Researcher: The target is ribonuclease VapC from Bacillota.

Target sequence: MVMLDTNILVYAIRHPGDAINDVLAEHVANDICISSITYGELEYGVCKSSNPEQNRQALRQMLSGIPILDFDWRAAEHFGDIFADLERRDQRIGERDMLIAAHARSLGYTLVTNNTREFSRVDGLIVVDWLKRE

Starting nanobody, numbered sequentially: QVQLQESGGGLVQAGGSLRLSCAASGSISSINAMGWYRQAPGKQRELVAVIFFGYIDYADSVKGRFTISRDNAKNTVYLQMDSLRPEDTAVYYCNARNIFRPRDNYWGQGTQVTVSS

The two are predicted to dock like this:
Amino acid sequence: MVMLDTNILVYAIRHPGDAINDVLAEHVANDICISSITYGELEYGVCKSSNPEQNRQALRQMLSGIPILDFDWRAAEHFGDIFADLERRDQRIGERDMLIAAHARSLGYTLVTNNTREFSRVDGLIVVDWLKRE
Amino acid sequence: QVQLQESGGGLVQAGGSLRLSCAASGSISSINAMGWYRQAPGKQRELVAVIFFGYIDYADSVKGRFTISRDNAKNTVYLQMDSLRPEDTAVYYCNARNIFRPRDNYWGQGTQVTVSS
Repeated sequence: MVMLDTNILVYAIRHPGDAINDVLAEHVANDICISSITYGELEYGVCKSSNPEQNRQALRQMLSGIPILDFDWRAAEHFGDIFADLERRDQRIGERDMLIAAHARSLGYTLVTNNTREFSRVDGLIVVDWLKRE
Repeated sequence: QVQLQESGGGLVQAGGSLRLSCAASGSISSINAMGWYRQAPGKQRELVAVIFFGYIDYADSVKGRFTISRDNAKNTVYLQMDSLRPEDTAVYYCNARNIFRPRDNYWGQGTQVTVSS
């Protein structure tokens, strides 16, 4: 099971016909999940839309084959550890990125993202970039 | 199959405005992303704007000048283009697809937008 960062979904949305869409199709319903933090970023877009109820239903329907995992207290423990460690090393990353990293690490899941530079700073997190896989 | 009908292109002077429309018809139930892409002569096709449910994204070159919107009842996406520049001259293509199903990726025939200085 791998966890998708929001940026991979955004890239797939921006680039029709890109190989990333084939990779996503191969993994849907079996191997991929998203954090509730990532869902919140998508829901922000829904809330800004002219028809939030219709768009929310459509988003939920599209994600029906992709588990949305709740950010729980164990993920929160990992967040505290990641935040303290990065602050000590003066290598802070964005707070939402730390939440997503904490969530993936707490589950032992690989994080799929194109932001490998920042996420690679998190000890104990396996990061892959499906845009650069060859 | 999905058919896309673009309209609204034409010739306009720099600083002017145009509004593009793209109406989708056919087997549209699986479509979750619609957008506009453009191709100038000798260049690769590039993103202009995309809408994925409530999520909207723009190319940096058009932010603040172009606005994408969608009328779900008509299955029509619009591109309002303001403060047009000669650099915006291109064929504008509508795209409709499902980001998780590569076979559900459809393009319009394109509409020419020409911005004179």

Every structure and outcome here comes from prediction, not from measurement.

What happens when the binder's asparagine 32 goes to glutamine and arginine 97 to histidine?

Modeller: Predicted binding is much stronger, making this mutant the incumbent. Gln32 in CDR1 still touches target Met62. His97 in CDR3 keeps arginine's hydrogen bond to the target's Ile13 backbone but drops the one to Ala12. Nearby, binder Ile99 gains a backbone hydrogen bond to target Asn21. The loop may settle better around compact histidine, though either replacement could be responsible.

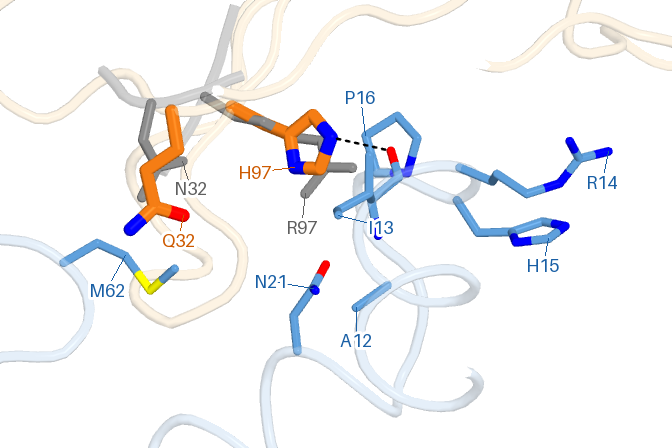
Replacements at 32 and 97 near target Ile13, Pro16 and Met62, with old side chains gray, new ones orange and target residues blue. Only one of the repeated predictions is pictured each time, with dashes for its possible hydrogen bonds; the description keeps to bonds found in a majority of the models.

Researcher: And isoleucine 99 to leucine with proline 102 to alanine, both in CDR3?

Modeller: That is expected to reduce affinity, so the incumbent stays. Leu99 preserves isoleucine's contacts, while Ala102 loses target Ala25. Proline may also have stiffened the loop usefully.

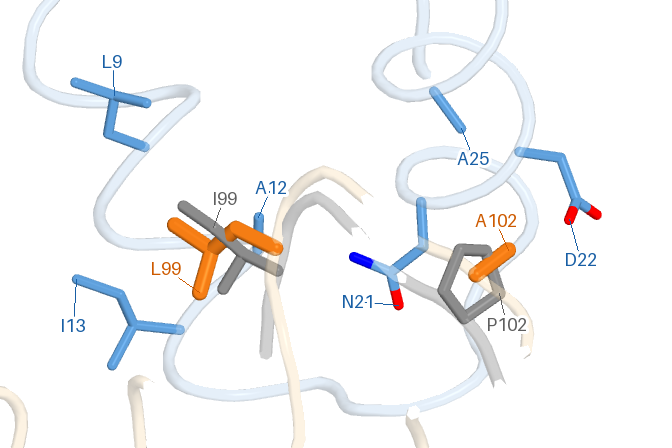
Replacements at 99 and 102 beside target Ala12, Ile13, Asn21 and Ala25.

Researcher: What about tyrosine 55 to asparagine in CDR2?

Modeller: It is predicted to be advantageous and is carried forward. Tyrosine rested against target Val10, whereas asparagine hydrogen-bonds to the backbone of target Leu42 and Gly45. Glycine leaves the helix backbone accessible, which probably suits a short amide.

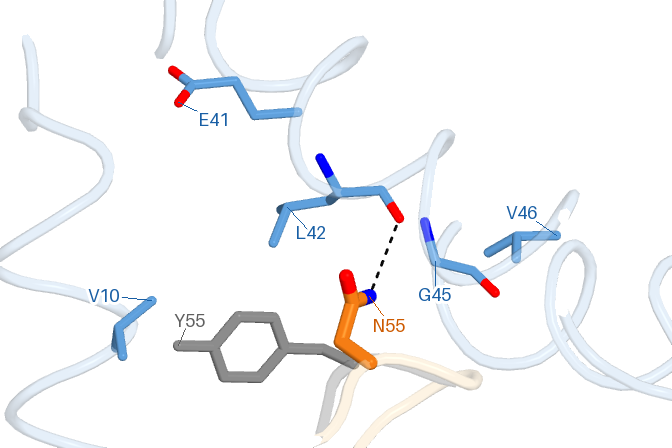
Tyrosine 55 to asparagine near target Val10, Leu42 and Gly45.

Researcher: How about phenylalanine 53 to serine, asparagine 95 to lysine and histidine 97 to leucine?

Modeller: Expect a much weaker binder, so none is kept. Ser53 gains a hydrogen bond to the target's Leu59 backbone but loses Met62 and a backbone bond with Val46. Lys95 still meets target Pro16. Leu97, whose side chain cannot hydrogen-bond, loses target Ile13, plausibly loosening CDR3.

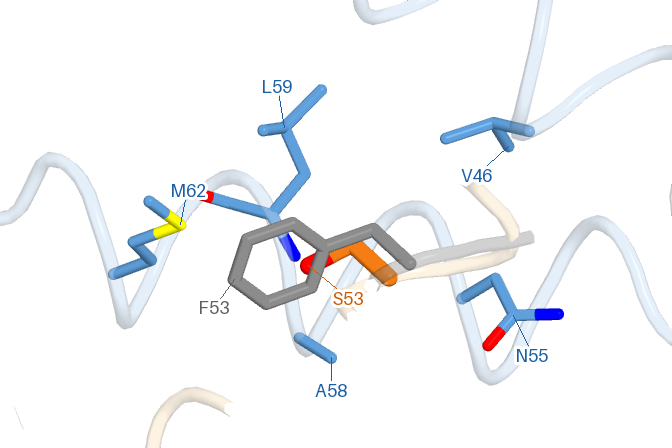
Phenylalanine 53 to serine near target Val46, Leu59 and Met62.

Researcher: Next, glutamine 32 to methionine, phenylalanine 52 to isoleucine and aspartate 57 to tryptophan?

Modeller: Together they are predicted to be very damaging and are dropped. Met32 adds target Gln61 and Ile52 adds Met62. Trp57 spreads onto target Val10 and Ile13 but forfeits the salt bridge to Arg14. The extra nonpolar contact may not repay that lost charge pairing.

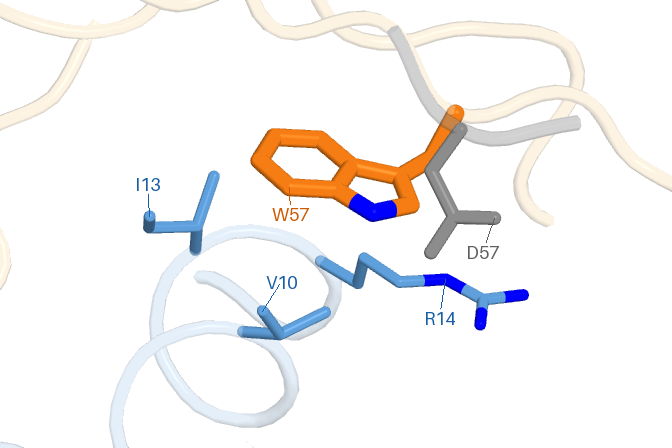
Aspartate 57 to tryptophan beside target Val10, Ile13 and Arg14.

Researcher: What of glutamine 32 to asparagine, phenylalanine 53 to isoleucine and histidine 97 to tryptophan?

Modeller: Predicted binding is far weaker, leaving the incumbent in place. Asn32 keeps target Met62, and Ile53 stays against the same helix but loses the Val46 backbone bond. Trp97 touches more of the target, yet lacks the hydrogen bond to Ile13. As with leucine there, that missing bond is a suspect, though other replacements cloud both cases.

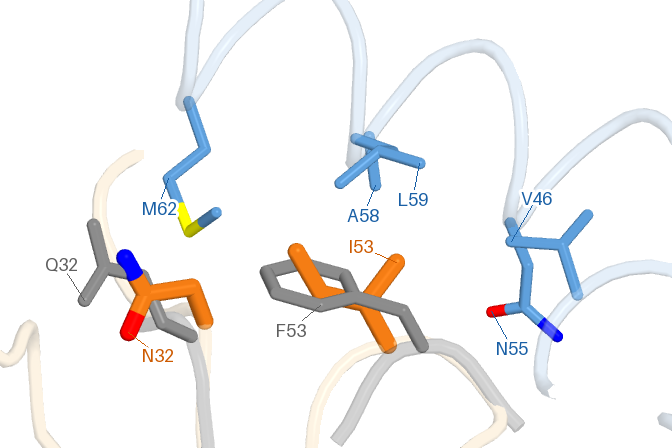
Phenylalanine 53 to isoleucine and glutamine 32 to asparagine near target Ala58, Leu59 and Met62.

Researcher: And phenylalanine 100 to serine on its own?

Modeller: This is expected to hurt badly and is set aside. The CDR3 phenylalanine sits among target Leu24, Val28, Met62 and Ile66. Serine offers only a hydrogen bond to the Met62 backbone, presumably leaving that hydrophobic pocket unfilled.

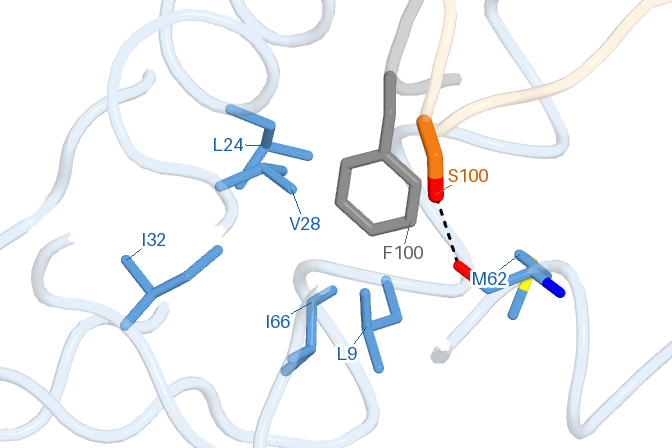
Phenylalanine 100 to serine among target Leu24, Val28, Met62 and Ile66.

Researcher: What about glycine 54 to leucine with phenylalanine 100 to tyrosine?

Modeller: The pair is expected to reduce affinity sharply, so the incumbent stands. Tyr100 retains the pocket, adding target Leu9 and a hydrogen bond to the Met62 backbone. But where glycine only grazed the target, Leu54 presses against Gly45 and Val46, and binder Asn55 loses its hydrogen bonds. Crowding in CDR2 is plausible, as is a poorly accommodated hydroxyl at 100.

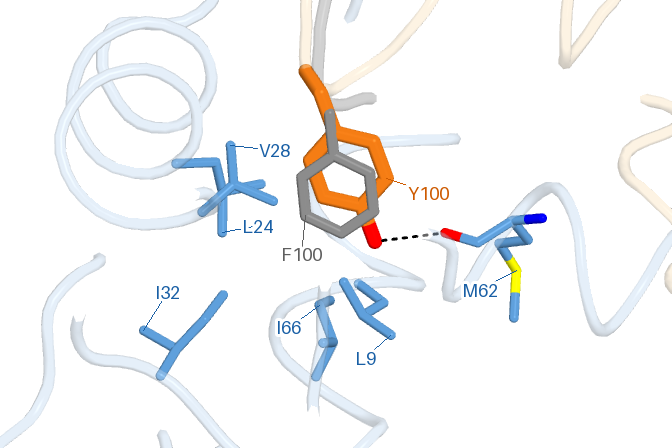
Phenylalanine 100 to tyrosine among target Leu9, Leu24, Met62 and Ile66.

Researcher: How do phenylalanine 52 to tyrosine, phenylalanine 53 to alanine and aspartate 57 to glutamate fare?

Modeller: They are expected to enhance affinity, and this mutant becomes the incumbent. Tyr52 keeps target Ile13 and adds Met62. Ala53 gives up target Met62 and the Val46 bond but retains Ala58 and Leu59, so a ring there appears dispensable. The longer Glu57 preserves the salt bridge to target Arg14 while reaching Val10. Binder Asn55 now hydrogen-bonds only to target Leu42. No single replacement can take the credit.

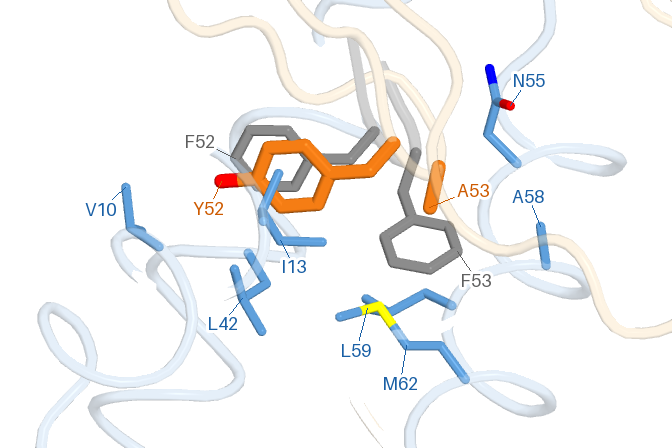
Phenylalanine 52 to tyrosine and phenylalanine 53 to alanine near target Ile13, Ala58, Leu59 and Met62.

Researcher: Then valine 50 to asparagine, glycine 54 to aspartate and tyrosine 58 to tryptophan?

Modeller: Predicted binding is much weaker, and all are discarded. The complex is too uncertain to assign new contacts. Previously Val50 touched target Ile13, while Gly54 and Tyr58 merely brushed the surface. Polarity against Ile13 or crowding at 54 might be to blame.

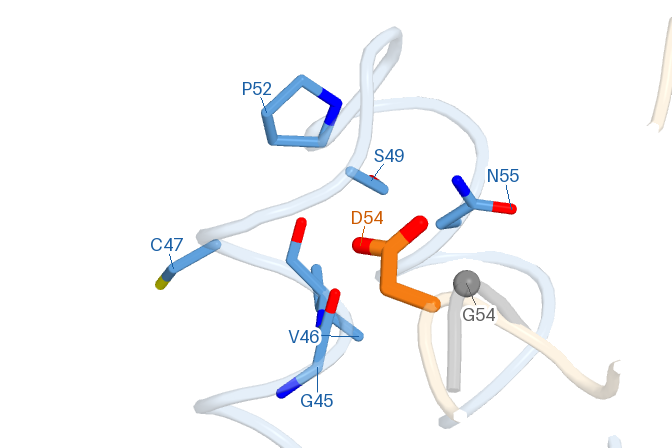
Glycine 54 to aspartate, laid onto the earlier pose, near target Gly45, Ser49 and Asn55.

Researcher: What about asparagine 95 to histidine, phenylalanine 100 to arginine and proline 102 to arginine?

Modeller: This should be a far weaker binder, so the incumbent holds. His95 stays on target Pro16. Arg100 hydrogen-bonds to the target backbone at Leu24, Met62 and Ser64 but loses Val28. Arg102 forms a salt bridge with target Asp22 and leaves Ala25. These polar gains probably cannot offset placing a charge at a hydrophobic site.

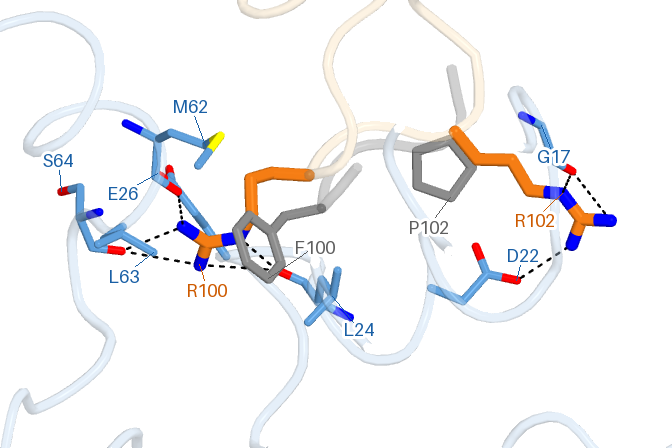
Arginines at 100 and 102 near target Gly17, Asp22, Leu24 and Met62.

Researcher: And phenylalanine 100 to tyrosine with asparagine 105 to lysine?

Modeller: They are predicted to be severely damaging and are not kept. Lys105 touches target Pro16 as asparagine did, but Tyr100 leaves the pocket for target Ala58, suggesting a shifted pose. Both tyrosine mutants fare poorly, which casts suspicion on the hydroxyl without isolating it.

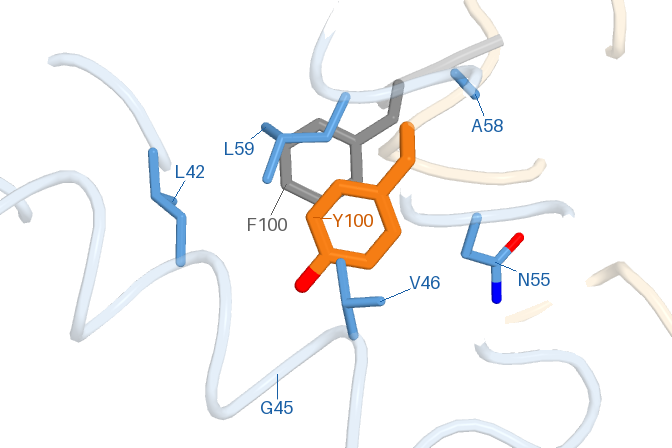
Phenylalanine 100 to tyrosine, with the old binder laid onto the new pose, near target Ala58 and Leu59.

Researcher: What of asparagine 55 to aspartate with glutamate 57 to tyrosine?

Modeller: That is expected to hurt, so the incumbent remains. Asp55 still touches target Gly45 but loses the hydrogen bond to the Leu42 backbone, likely because it lacks the amide's donor. Tyr57 contacts target Arg14 without a salt bridge. Either loss could matter.

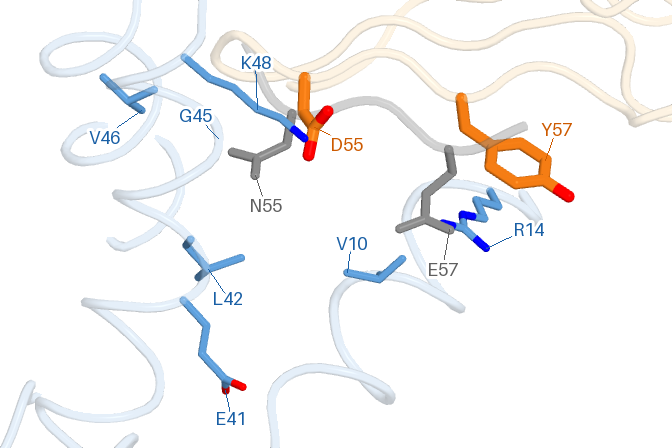
Asparagine 55 to aspartate and glutamate 57 to tyrosine near target Arg14, Leu42 and Gly45.

Researcher: How about asparagine 55 to lysine and phenylalanine 100 to aspartate?

Modeller: Expected affinity falls steeply, and neither is retained. No reliable binding arrangement emerges. Removing the amide that bonded to target Leu42 and the ring that met Leu24, Val28 and Ile66 may undo both anchors, and a carboxylate would be costly to bury.

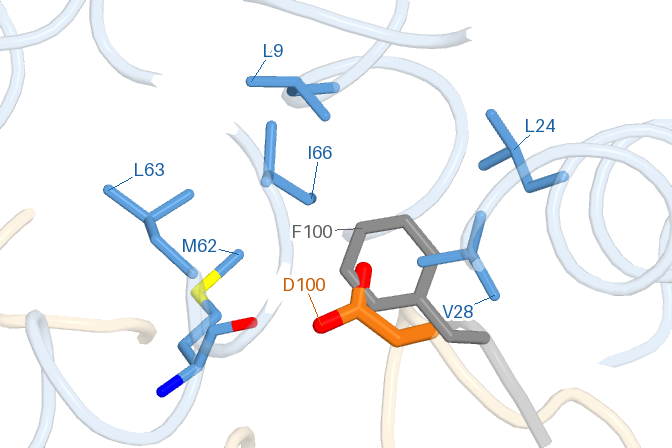
Phenylalanine 100 to aspartate, laid onto the earlier pose, among target Leu24, Val28 and Ile66.

Researcher: And glutamine 32 to asparagine, alanine 53 to phenylalanine and asparagine 55 to phenylalanine?

Modeller: Predicted binding is far weaker, so these are dropped. Asn32 keeps target Met62 and Phe53 regains it. Phe55 lies against target Leu42 and Gly45 without a hydrogen bond, while binder Ala33 and Val50 lose target Ile13. That fits the earlier preference for an amide over a ring at 55.

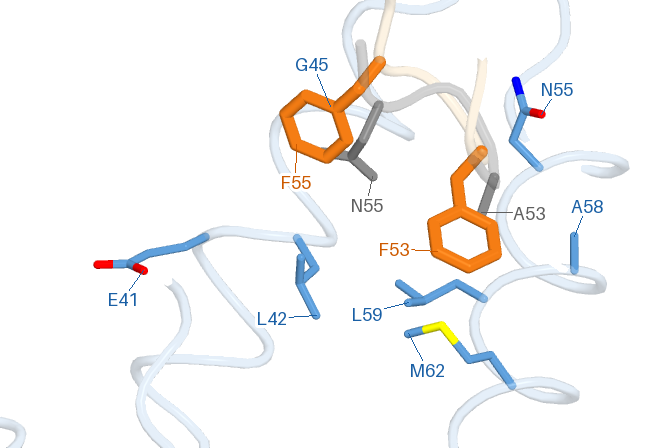
Phenylalanines at 53 and 55 near target Leu42, Gly45, Leu59 and Met62.

Researcher: Which design is best overall?

Modeller: The one carrying Gln32, Tyr52, Ala53, Asn55, Glu57 and His97. Its modelled interface is confident, and its predicted binding is much stronger than the starting nanobody's.

Final sequence: QVQLQESGGGLVQAGGSLRLSCAASGSISSIQAMGWYRQAPGKQRELVAVIYAGNIEYADSVKGRFTISRDNAKNTVYLQMDSLRPEDTAVYYCNAHNIFRPRDNYWGQGTQVTVSS

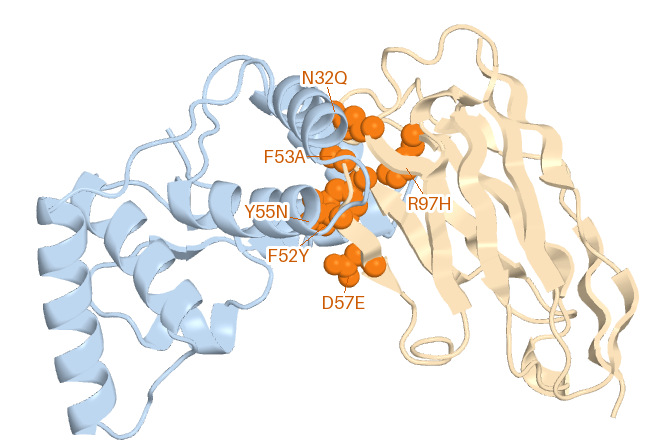
The final complex, with the target pale blue, the binder pale orange and side chains differing from the start as orange spheres.

Researcher: What does this target want from a binder?

Modeller: The predictions favor phenylalanine at binder position 100 against target Leu24, Val28 and Ile66, and a short amide at 55 bonding to the target's Leu42 backbone. Single replacements support both. Evidence from combined replacements points to an acid at 57 for target Arg14, histidine at 97 for the Ile13 backbone, and Ile99 and Pro102 along the neighboring surface. Binder Val50 and Tyr52 cover target Ile13, and alanine suffices at 53.

Avoid polar or charged side chains at 100, rings at 55 and, more tentatively, replacing Gly54. Added contact is not favored when it comes with losing these anchors.